This notebook followed an antibody Fv, one heavy-chain and one light-chain variable domain, set against catalase from Toxoplasma gondii, an enzyme that breaks down hydrogen peroxide. The chemical problem was a mixed surface. Along the target's helices, glutamates alternated with arginines and a few lysines, so a charged side chain on the binder could find a partner and a like charge within a short distance of each other. Beside the helices ran a loop rich in glycine, proline and alanine, which offered small nonpolar surfaces and exposed backbone but little charge. A binder had to satisfy both halves at once. All effects on binding described here come from structure-based prediction, as do the structures themselves; nothing was measured.

Target sequence, catalase: MYNQNSIDWFPPHFFRQDFEQPGNFYRTVLSEPEREALIGNIAEHLRQARRDIQERQVKIFYKCDPEYGERVARAIGLPTAACYPAKM
Starting binder, heavy chain then light chain: VH: QVHLQQSGAELLRPGTSVKMSCKASGYTFKYDTAGWTKQRPGHGLEWIGDIDTSVGIANYNEKFKGKATLTADKSSSTAYMQFSSLTSEDSAIYYCARTDEELRGTQTMAYWGQGTSVTVSS VL: DIILTQDELSNPVTSGESVSISCRSSKSLDHDFGEIAFNWFLQRPGQSPQLLIYLVSNRYSGVSDRFSGSGSGTDFTLEISRVKAEDVGVYYCQQDEYRPRTFGGGTKLEIK

Here is the predicted structure of the unmutated complex.
């Protein structure tokens, strides 16, 4: 049985298309209370993971939507700068 | 203008508790982080913890876990910190601070309150 | 915990001169991508800390261009050109890469 802290079902290389549907869901389908609930649910489990797992997951959420990634990182107390792309 | 107004100075006895407040005015961000910092003379600045004001999750410095309790009331834009079992070591100025949405991708504390002076006398 | 060490300035600074304030980290703050969560604050006498520089080198809104930050790894520097009376106070570096967030011990800037 796969561990929730493992991301072995995610490929190491993502294309932009892999993030469009989850990003659209976050931005346009969910209401703000639903986004808050989603972030809270993710954070409850992700805060217990190793830092390298936390960083990896936040990067995925950030690629879906920058706000999504930022809110997850904020809720788990992870420094957000470590999880975003290098400077423009 | 965003302003952070902290509650007034406290003179307390050892073994008691105190709850401090930090109210933001000007405007309210959809989400932000409210952080708390201790300053004693000669000891510089020490991070206590912070709270995500939208989801209500607090993150603590281990030194203060069990000592400090952080809460937030989103409707009033107020963050709270409660200290328990006060000792003379808790005498300090306590600052609240909040993040600025202009600093996207950071949790850097941009807005700071005026500080709350706490004195614990025996 | 990450210890940030700031050196004291040996002498008060002459108005109009430039000064460098250093901050050394007990552990490298570099990482694979993204910017380093490293900040500088000024606390003027009797005032709250105020943000000067965030993410190593970015000036916060309203901060004079006389302030600049740089660094990587374990070594970080705040440069202040044309020092003015209003720059008097204690300068703190702060790292936000590792829990707990930590501050340096502070560097007091005085003008003679």
């Amino acid at each position: 049985m796969y561990n929730q802290n493992s991301i072995d079902w995610f490929p190491p290389h993502f294309f932009r298309q892999d993030f469009e549907q989850p990003g659209n869901f976050y931005r346009t389908v969910l209401s703000e209370p639903e986004r808050e609930a989603l972030i809270g649910n993710i954070a409850e489990h992700l805060r217990q993971a190793r830092r390298d797992i936390q960083e990896r997951q936040v990067k995925i959420f950030y690629k879906c939507d920058p706000e999504y990634g930022e809110r997850v990182a904020r809720a788990i107390g992870l420094p957000t700068a470590a999880c975003y792309p290098a400077k423009m | 203008q965003v302003h952070l107004q902290q509650s007034g100075a406290e003179l307390l006895r050892p073994g008691t508790s105190v709850k401090m407040s930090c109210k933001a005015s000007g405007y309210t961000f959809k989400y932000d982080t409210a952080g708390w910092t201790k300053q004693r003379p000669g000891h510089g600045l020490e991070w206590i913890g912070d709270i995500d004001t939208s989801v209500g999750i607090a993150n603590y410095n281990e030194k203060f876990k069990g000592k400090a309790t952080l809460t937030a009331d989103k409707s009033s834009s107020t963050a709270y910190m409660q200290f328990s079992s006060l000792t003379s070591e808790d005498s300090a100025i306590y600052y609240c601070a909040r993040t600025d949405e202009e600093l996207r991708g950071t949790q850097t504390m941009a807005y700071w309150g005026q500080g709350t002076s706490v004195t614990v006398s025996s | 915990d990450i210890i940030l060490t700031q050196d004291e300035l040996s002498n008060p600074v002459t108005s109009g001169e430039s000064v460098s304030i250093s901050c050394r980290s007990s552990k490298s703050l570099d990482h694979d991508f993204g910017e380093i969560a490293f900040n500088w604050f000024l606390q003027r006498p009797g005032q709250s800390p105020q943000l000067l520089i965030y993410l190593v080198s970015n000036r916060y809104s309203g901060v004079s261009d006389r302030f600049s930050g740089s660094g990587s790894g374990t070594d970080f520097t705040l440069e202040i050109s044309r020092v003015k009376a209003e720059d008097v106070g204690v300068y703190y570096c702060q790292q936000d890469e590792y829990r707990p967030r930590t501050f340096g011990g502070g560097t007091k800037l005085e003008i003679k």

Residues were numbered sequentially along each chain, not by an antibody scheme. In the starting model, heavy-chain K30 formed a salt bridge with target E67, and heavy-chain Y31 lay over E67, E70, R71 and R74. Heavy-chain T33 and T99 both hydrogen-bonded to target R74. On the light-chain side, E97 paired with target R51, while F33 and G34 met K59 and Y84. This design was the first template, and each step was compared with the template current at the time.

The first step combined heavy-chain D32W + light-chain F33I. D32, in CDR-H1, only grazed target R74, while F33, in CDR-L1, lay against target K59. Under D32W + F33I, predicted affinity for the target went down by a large margin. The model no longer settled the antibody at this site with any confidence, so no new contacts could be read. Tryptophan brought bulk and removed an acid near an arginine, and isoleucine gave up an aromatic ring. Either might have contributed, and the pair could not be separated. The template was unchanged.

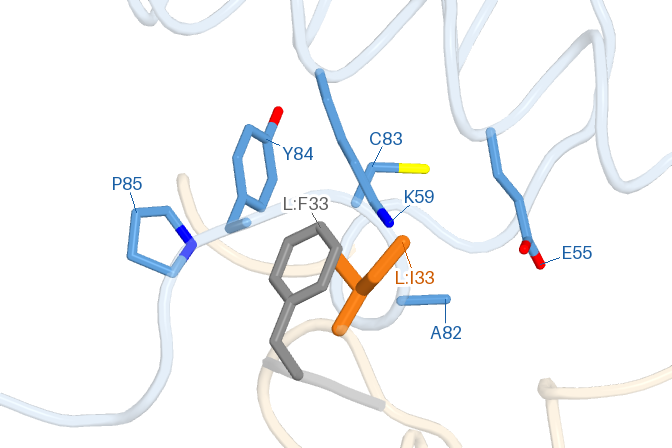
Light-chain F33I laid onto the earlier design's pose, with the old side chain in gray, the new one in orange and target residues including K59, Y84 and P85 in blue. Throughout, dashed lines are the polar contacts of just the one model drawn; the text counts only contacts that most of the models share.

The next step took one mutation, light-chain G34F, also in CDR-L1. G34 had no side chain to offer; its backbone hydrogen-bonded to the backbone of target Y84. Log: mut=light-chain G34F vs ref=the template -> much worse, as predicted affinity. Again the model gave no dependable placement. A large ring in place of glycine may have crowded the close backbone pairing with Y84. The template stayed as it was.

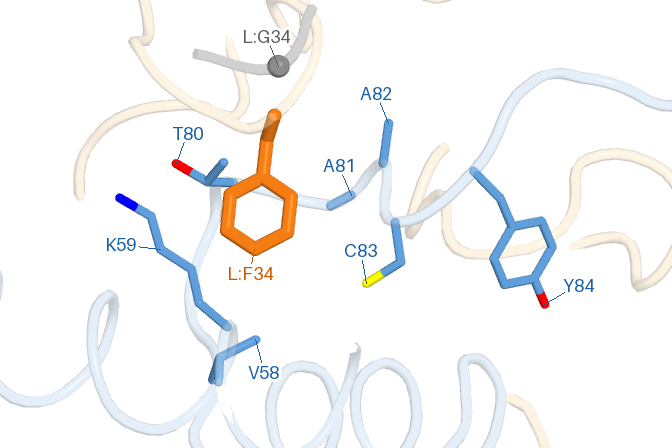
Light-chain G34F beside target residues including K59, A82 and Y84.

Heavy-chain R104F + light-chain L55W followed. R104, in CDR-H3, came near target E70 without a firm contact, and L55, in CDR-L2, was similarly loose against target A81. Predicted binding of the target after R104F + L55W deteriorated sharply, and the complex could not be placed reliably. Losing a positive charge near a glutamate was a plausible cost of R104F, but L55W came with it and the blame could not be divided. Both mutations were dropped.

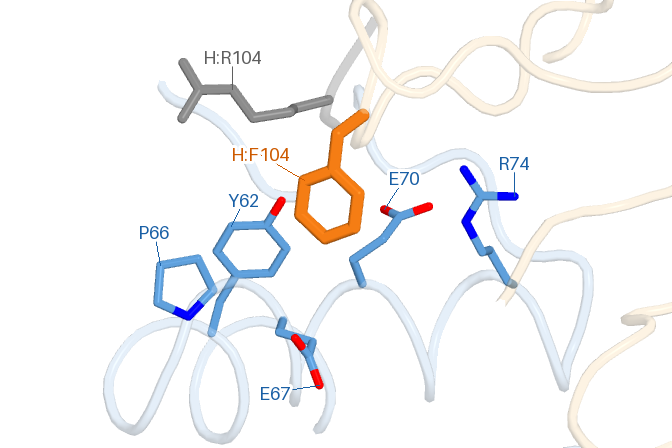
Heavy-chain R104F beside target residues including Y62, E67 and E70.

Heavy-chain T106G was then tried alone. T106 sat in CDR-H3 near target E70, R74 and T80, with only light contact to each. Following T106G, this binder was predicted to bind the target far less tightly. No trustworthy pose emerged. So light a set of contacts did not explain so large a loss; one possibility was that glycine, being more flexible, loosened the loop. The template was kept.

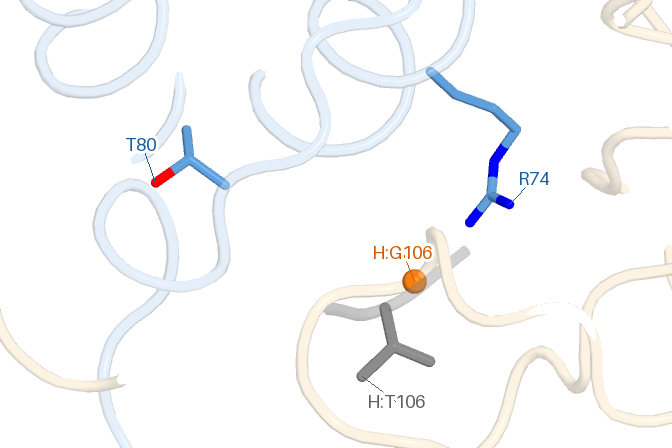
Heavy-chain T106G beside target R74 and T80.

The same position returned in heavy-chain D52V + heavy-chain T106S. D52, in CDR-H2, lay against target R74 and A75; T106 was still the loosely placed threonine near E70, R74 and T80. The binder was changed by D52V + T106S, and what followed for predicted binding was severe impairment, with the antibody's position at the site left unresolved. Valine removed a negative charge beside R74, which was a reasonable suspect. Serine kept the hydroxyl but lost a methyl group, and its share remained unknown. Neither mutation was carried forward.

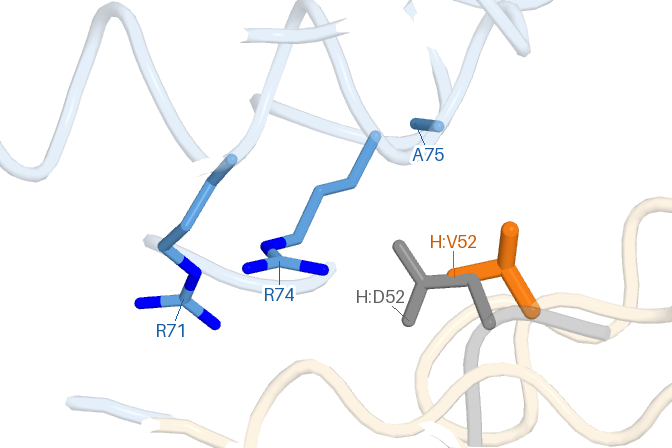
Heavy-chain D52V beside target R71, R74 and A75.

Heavy-chain V55Y came next. V55, in CDR-H2, rested on target E36 and I39, a small nonpolar side chain over a mixed patch. The V55Y variant was built from the template, and toward the target it was predicted to be much the weaker binder. The model could not fix its position. Tyrosine was probably too large for the space valine had filled. V55 stayed.

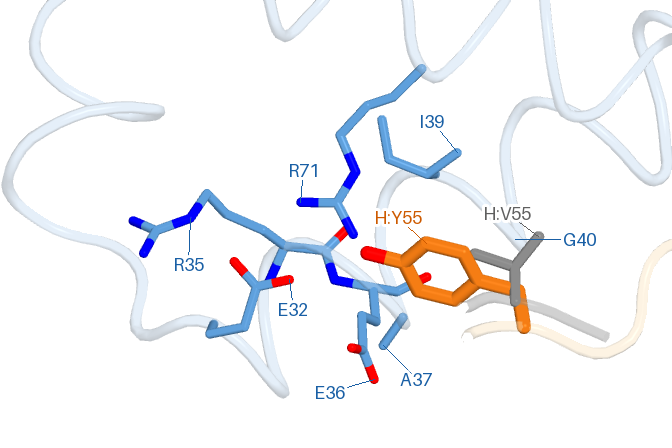
Heavy-chain V55Y laid onto the earlier design's pose, beside target residues including E36, I39 and G40.

In light-chain Y98E, the mutation fell in CDR-L3, where Y98 lightly touched target R51. Under Y98E, predicted affinity for the target went down, plainly though less drastically than in the steps before it. A confident pose was again missing. On charge alone, a glutamate near an arginine should have been welcome, so the contacts did not explain the loss; the missing aromatic ring was the simplest suspect. The tyrosine remained.

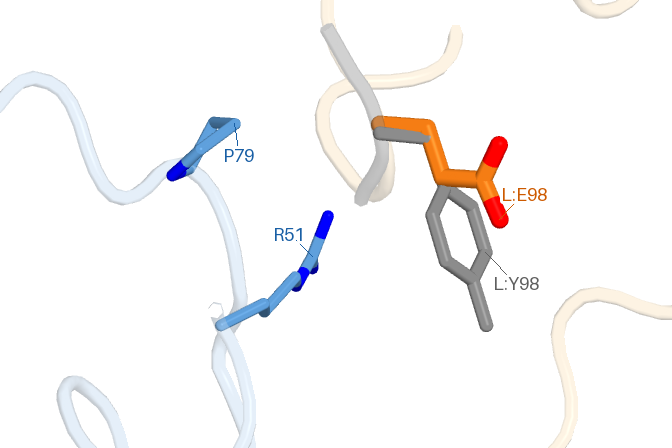
Light-chain Y98E beside target R51 and P79.

Heavy-chain E102K + light-chain R99L changed two loops together. E102, in CDR-H3, had no lasting contact with the target. R99, in CDR-L3, brushed target Q54, I76 and G77. Log: mut=heavy-chain E102K + light-chain R99L vs ref=the template -> better, by prediction. K102 still made no steady contact, and L99 now brushed only I76 and G77. Elsewhere, heavy-chain S54 gained packing against target E36 while heavy-chain I57 lost its packing on R47. Leucine may have suited the nonpolar I76 and G77 better than arginine did, but the gain belonged to the pair. Both mutations entered the template.

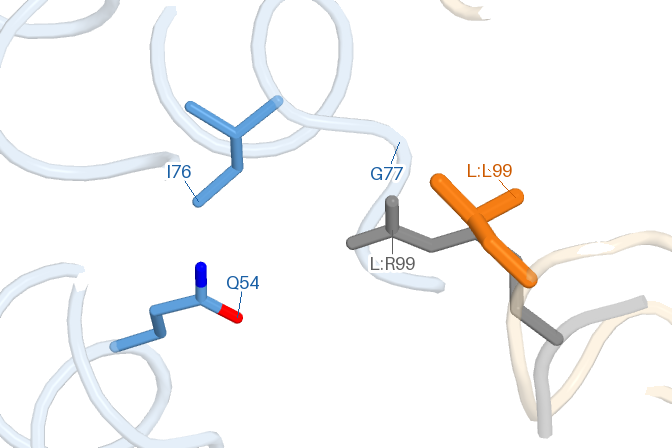
Light-chain R99L beside target Q54, I76 and G77.

From this new template, light-chain E97M was tried. E97, in CDR-L3, held target R51 in two ways: a hydrogen bond from its backbone and a salt bridge from its side chain. Predicted binding of the target by this binder after E97M improved. M97 kept the backbone hydrogen bond to R51, while the salt bridge necessarily disappeared. The listed contacts showed a loss and no compensating gain, so they did not explain the improvement; methionine's nonpolar character beside the proline- and alanine-rich loop was only a possible reason. M97 joined K102 and L99 in the template.

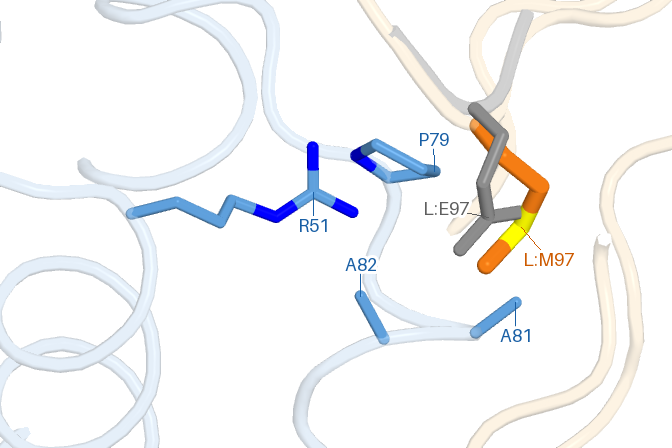
Light-chain E97M beside target R51, P79, A81 and A82.

Heavy-chain G105Y put a large side chain into CDR-H3. G105 had contributed through its backbone, with hydrogen bonds to target E70 and T80. Following G105Y, this binder was predicted to bind the target less tightly. Y105 did find partners: it hydrogen-bonded to target Y62, packed against Y62, T80 and A81, and formed a backbone pairing with A81. Meanwhile heavy-chain Y31 exchanged its contacts with E70 for hydrogen bonds to E67 and R71, and heavy-chain K30 lost its packing on E32. The new bulk probably disturbed the neighboring CDR-H1 contacts more than it repaid. Glycine was retained.

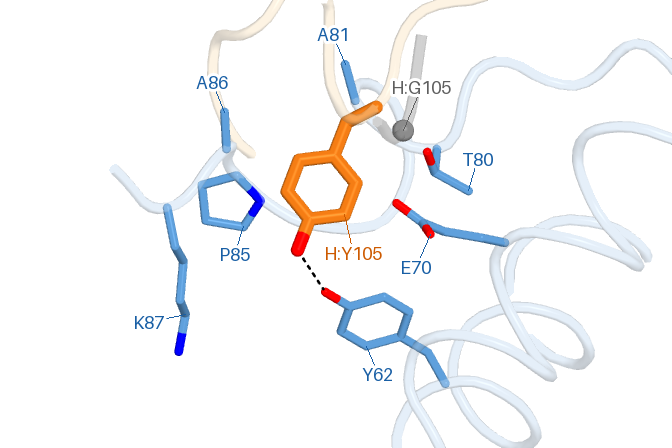
Heavy-chain G105Y beside target residues including Y62, E70, T80 and A81.

Heavy-chain D32W now appeared by itself, without the light-chain change that had accompanied it earlier. D32 still only skimmed target R74. The binder was changed by D32W, and what followed for predicted binding was impairment. This time the complex could be modelled, and W32 had no steady contact with the target. Heavy-chain Y31 lost its packing on E70, K30 its packing on E32, and S54 its hydrogen bond to R71. Heavy-chain V55 gained packing on E36, and Q107 gained a side-chain hydrogen bond to the backbone of A73. A bulky nonpolar side chain with nowhere to rest was the likely problem. D32 stayed.

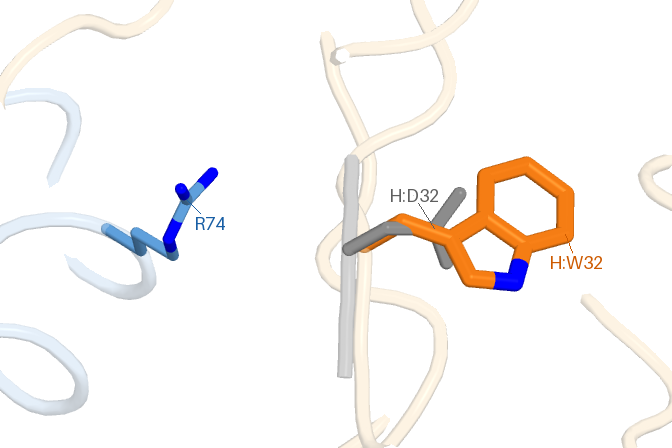
Heavy-chain D32W beside target R74.

Heavy-chain V55N revisited CDR-H2, where V55 in the current template packed on target I39. The V55N variant was built from the template, and toward the target it was predicted to be far the weaker binder, with no dependable pose. Asparagine is close to valine in size but polar, so the likely objection was polarity against I39. Set beside the earlier tyrosine, this suggested a position that favored a side chain both small and nonpolar. Valine was kept.

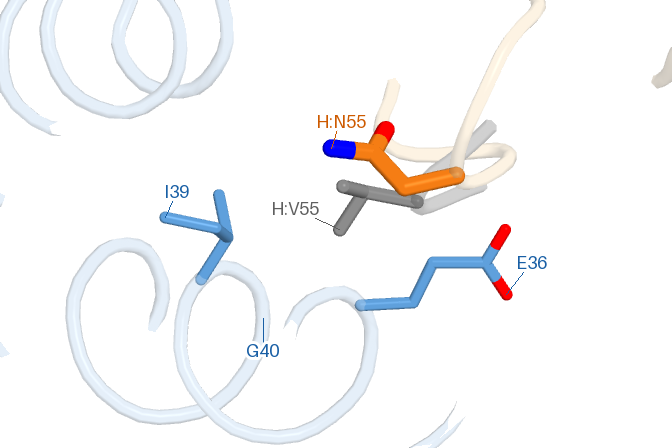
Heavy-chain V55N beside target E36, I39 and G40.

Light-chain E35W placed an aromatic side chain in CDR-L1, where E35 had come only loosely near target A81. Under E35W, predicted affinity for the target held steady. W35 packed on target A81, A82 and A86, and its side chain hydrogen-bonded to the backbone of A81. On the heavy chain, K30 gained a salt bridge with E32, I57 packed on A75 and R104 packed on E70. Why so many added contacts brought no predicted benefit was not clear from the contacts themselves. With no advantage shown, E35 remained in the template.

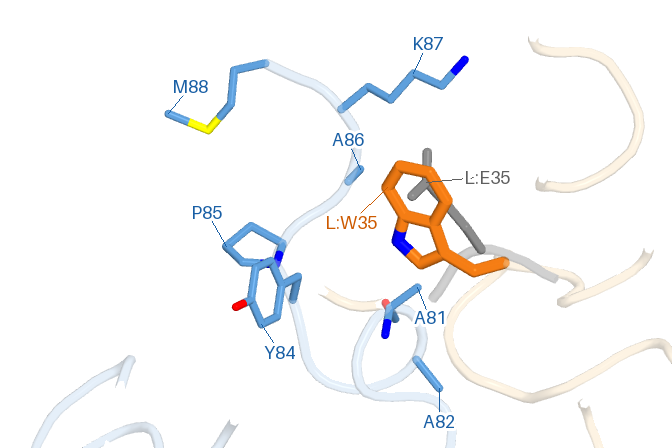
Light-chain E35W beside target residues including A81, A82 and A86.

Heavy-chain T33D + heavy-chain T99Y altered two residues facing the same arginine. T33, in CDR-H1, and T99, in CDR-H3, each hydrogen-bonded to target R74. Log: mut=heavy-chain T33D + heavy-chain T99Y vs ref=the template -> worse, by prediction. Y99 kept the hydrogen bond to R74 and added packing, but D33 only skirted it despite the opposite charge. Heavy-chain D52 lost its packing on R74, and Y31 lost both its contacts with E70. Heavy-chain G105 and light-chain F33 gained some loop contacts. Crowding around R74 by the larger tyrosine was a possible cause, though the two mutations could not be judged separately. Both threonines stayed.

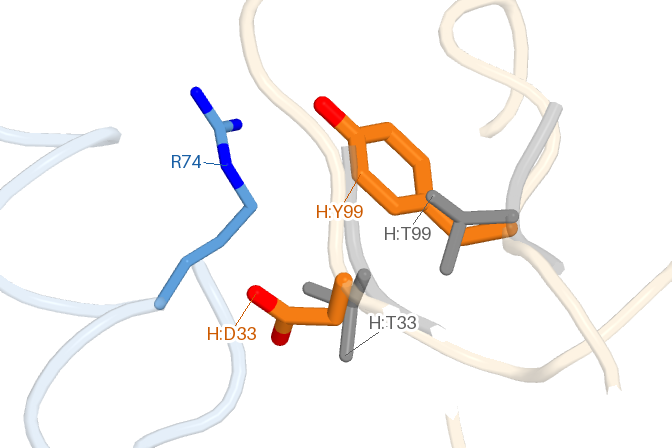
Heavy-chain T33D and T99Y beside target R74.

Heavy-chain Q107G removed a side chain from CDR-H3. Q107 had packed on target G77, and its side chain had hydrogen-bonded to the backbone of L78. Predicted binding of the target after Q107G deteriorated. G107 merely touched R74 and T80. Light-chain L99 gained packing on G77, but heavy-chain Y31 lost its packing on E70 and R74 and its hydrogen bond to E70. Glycine has no side chain with which to replace the lost hydrogen bond, which probably accounted for part of the decline. Glutamine was kept.

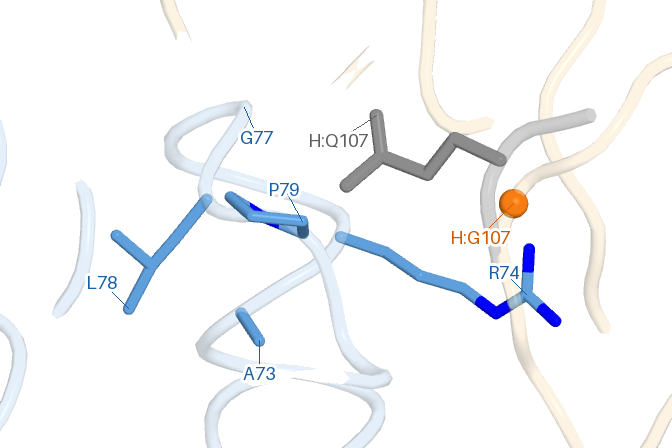
Heavy-chain Q107G beside target residues including R74, G77 and L78.

Light-chain I36V + light-chain L99V trimmed two nonpolar side chains. I36, in CDR-L1, had no steady contact with the target; L99, in CDR-L3, grazed I76 and G77. Following I36V + L99V, this binder was predicted to bind the target about as tightly as the template. V36 now brushed A81 and V99 brushed only G77. Heavy-chain D52 gained a side-chain hydrogen bond to the backbone of A75, while light-chain Y98 lost its packing on R51 and heavy-chain I57 its packing on E44. Such modest changes in size, with nonpolar character preserved, were probably easy to absorb. The template was unchanged.

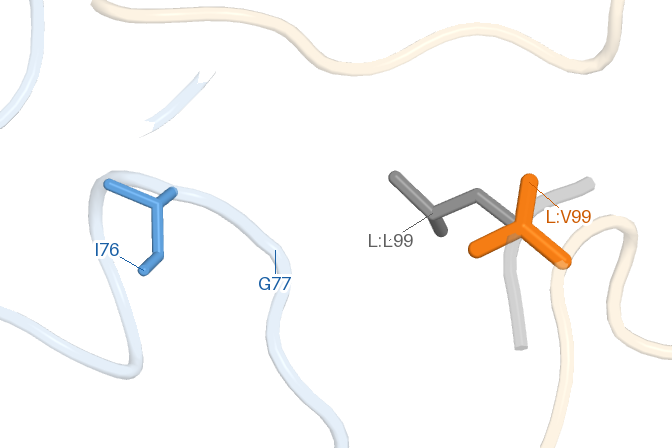
Light-chain L99V beside target I76 and G77.

Light-chain G34F, already tried on the starting design, was now placed on the template carrying K102, L99 and M97. Here G34 only grazed target A81 and Y84. The binder was changed by G34F, and what followed for predicted binding was enhancement. F34 packed on target E55, L78 and P79. Light-chain F33 gained packing on Y62 and M97 gained packing on P79, while light-chain H31 lost its packing on A82. The added nonpolar ring probably suited L78 and P79. The earlier, opposite result showed that this mutation depended on its surroundings, but not which of the three earlier changes mattered. F34 was carried into the template.

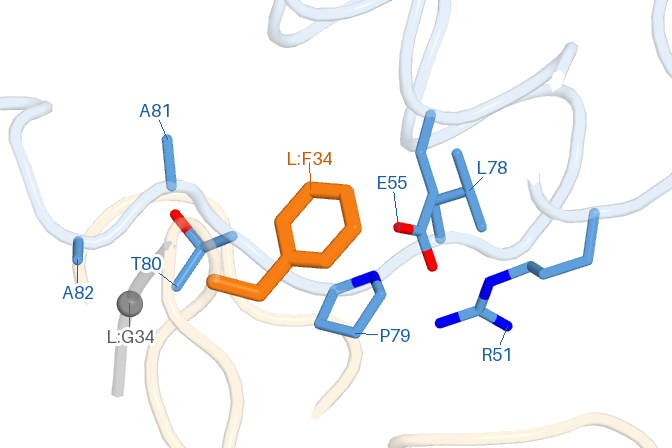
Light-chain G34F beside target residues including E55, L78 and P79.

Light-chain A37Y added another aromatic side chain to CDR-L1. A37 had lightly touched target P79. The A37Y variant was built from the template, and toward the target it was predicted to be the weaker binder. Y37 packed on P79, and its side chain hydrogen-bonded to the backbone of T80. On the heavy chain, however, K30 lost its salt bridge with E67, and Y31 exchanged its hydrogen bond to E70 for one to E67. Heavy-chain I57 and R104 gained packing on A75 and Y84. The lost charge pairing may have outweighed the local gains. Alanine stayed.

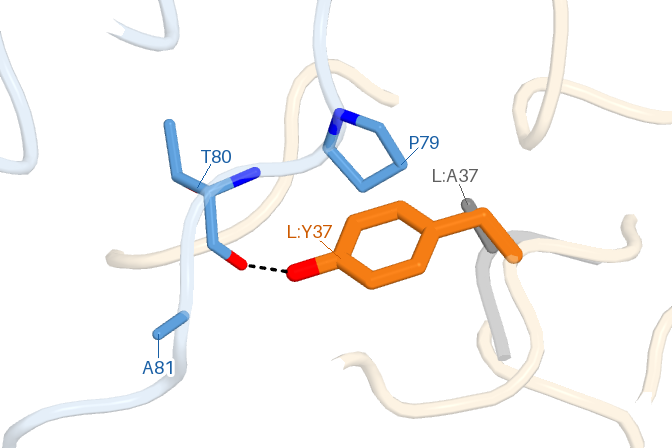
Light-chain A37Y beside target P79, T80 and A81.

The best design overall therefore carried heavy-chain E102K with light-chain R99L, E97M and G34F. It was predicted to bind far better than the starting design, with a confidently modelled interface.

Final binder, heavy chain then light chain: VH: QVHLQQSGAELLRPGTSVKMSCKASGYTFKYDTAGWTKQRPGHGLEWIGDIDTSVGIANYNEKFKGKATLTADKSSSTAYMQFSSLTSEDSAIYYCARTDEKLRGTQTMAYWGQGTSVTVSS VL: DIILTQDELSNPVTSGESVSISCRSSKSLDHDFFEIAFNWFLQRPGQSPQLLIYLVSNRYSGVSDRFSGSGSGTDFTLEISRVKAEDVGVYYCQQDMYLPRTFGGGTKLEIK

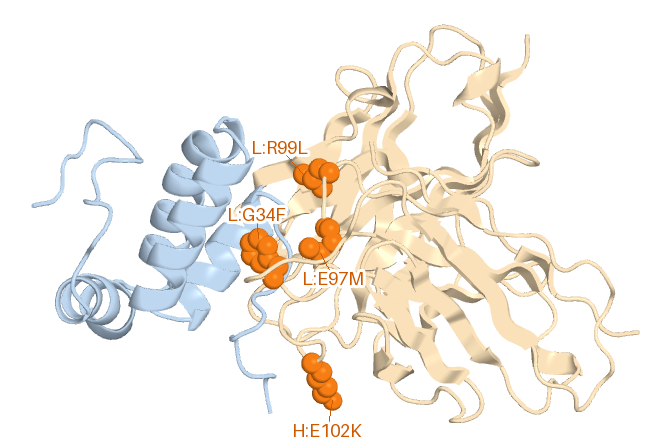
The whole final complex, with the target in pale blue, the binder in pale orange and the side chains that differ from the start as orange spheres.

Taken together, the predictions favored a binder that met the two halves of this target differently. Against the charged helices, the heavy chain carried the interface with polar and charged side chains: K30 paired with E32 and E67, K74 with E36, and T33 and T99 hydrogen-bonded to R74. K30 and K74 were never mutated, so their importance was inferred from contacts alone. Y31 deserved particular care. Every weaker variant that could still be modelled had lost some of its contact with E70, whereas the two variants that matched their templates had not. This was an association, not proof of cause.

Some heavy-chain positions tolerated little. V55 favored a small, nonpolar side chain, since both tyrosine and asparagine were predicted to be far worse. G105 was best left small, and Q107 was worth keeping for its side-chain hydrogen bond to the loop backbone. T106 did poorly as glycine, and as serine alongside D52V, so threonine was the safer choice. Tryptophan at D32 was unfavorable both alone and in combination. The case for an acid at D52 rested on a paired test and remained tentative.

Against the glycine-, proline- and alanine-rich loop, the light chain favored selected nonpolar side chains. M97 helped by itself, and F34 helped once the other three changes were present, though it had been strongly unfavorable on the starting design. L99 was favored only as part of a pair, and valine there, tested with I36V, appeared equivalent. Y98 was better left aromatic than made acidic. More bulk was not a general remedy: tryptophan at E35 brought no predicted gain, and tyrosine at A37 brought a loss. The predictions favored filling the loop's nonpolar surface where the heavy-chain contacts stayed intact, and avoiding large side chains that gained local contacts at the expense of K30 or Y31.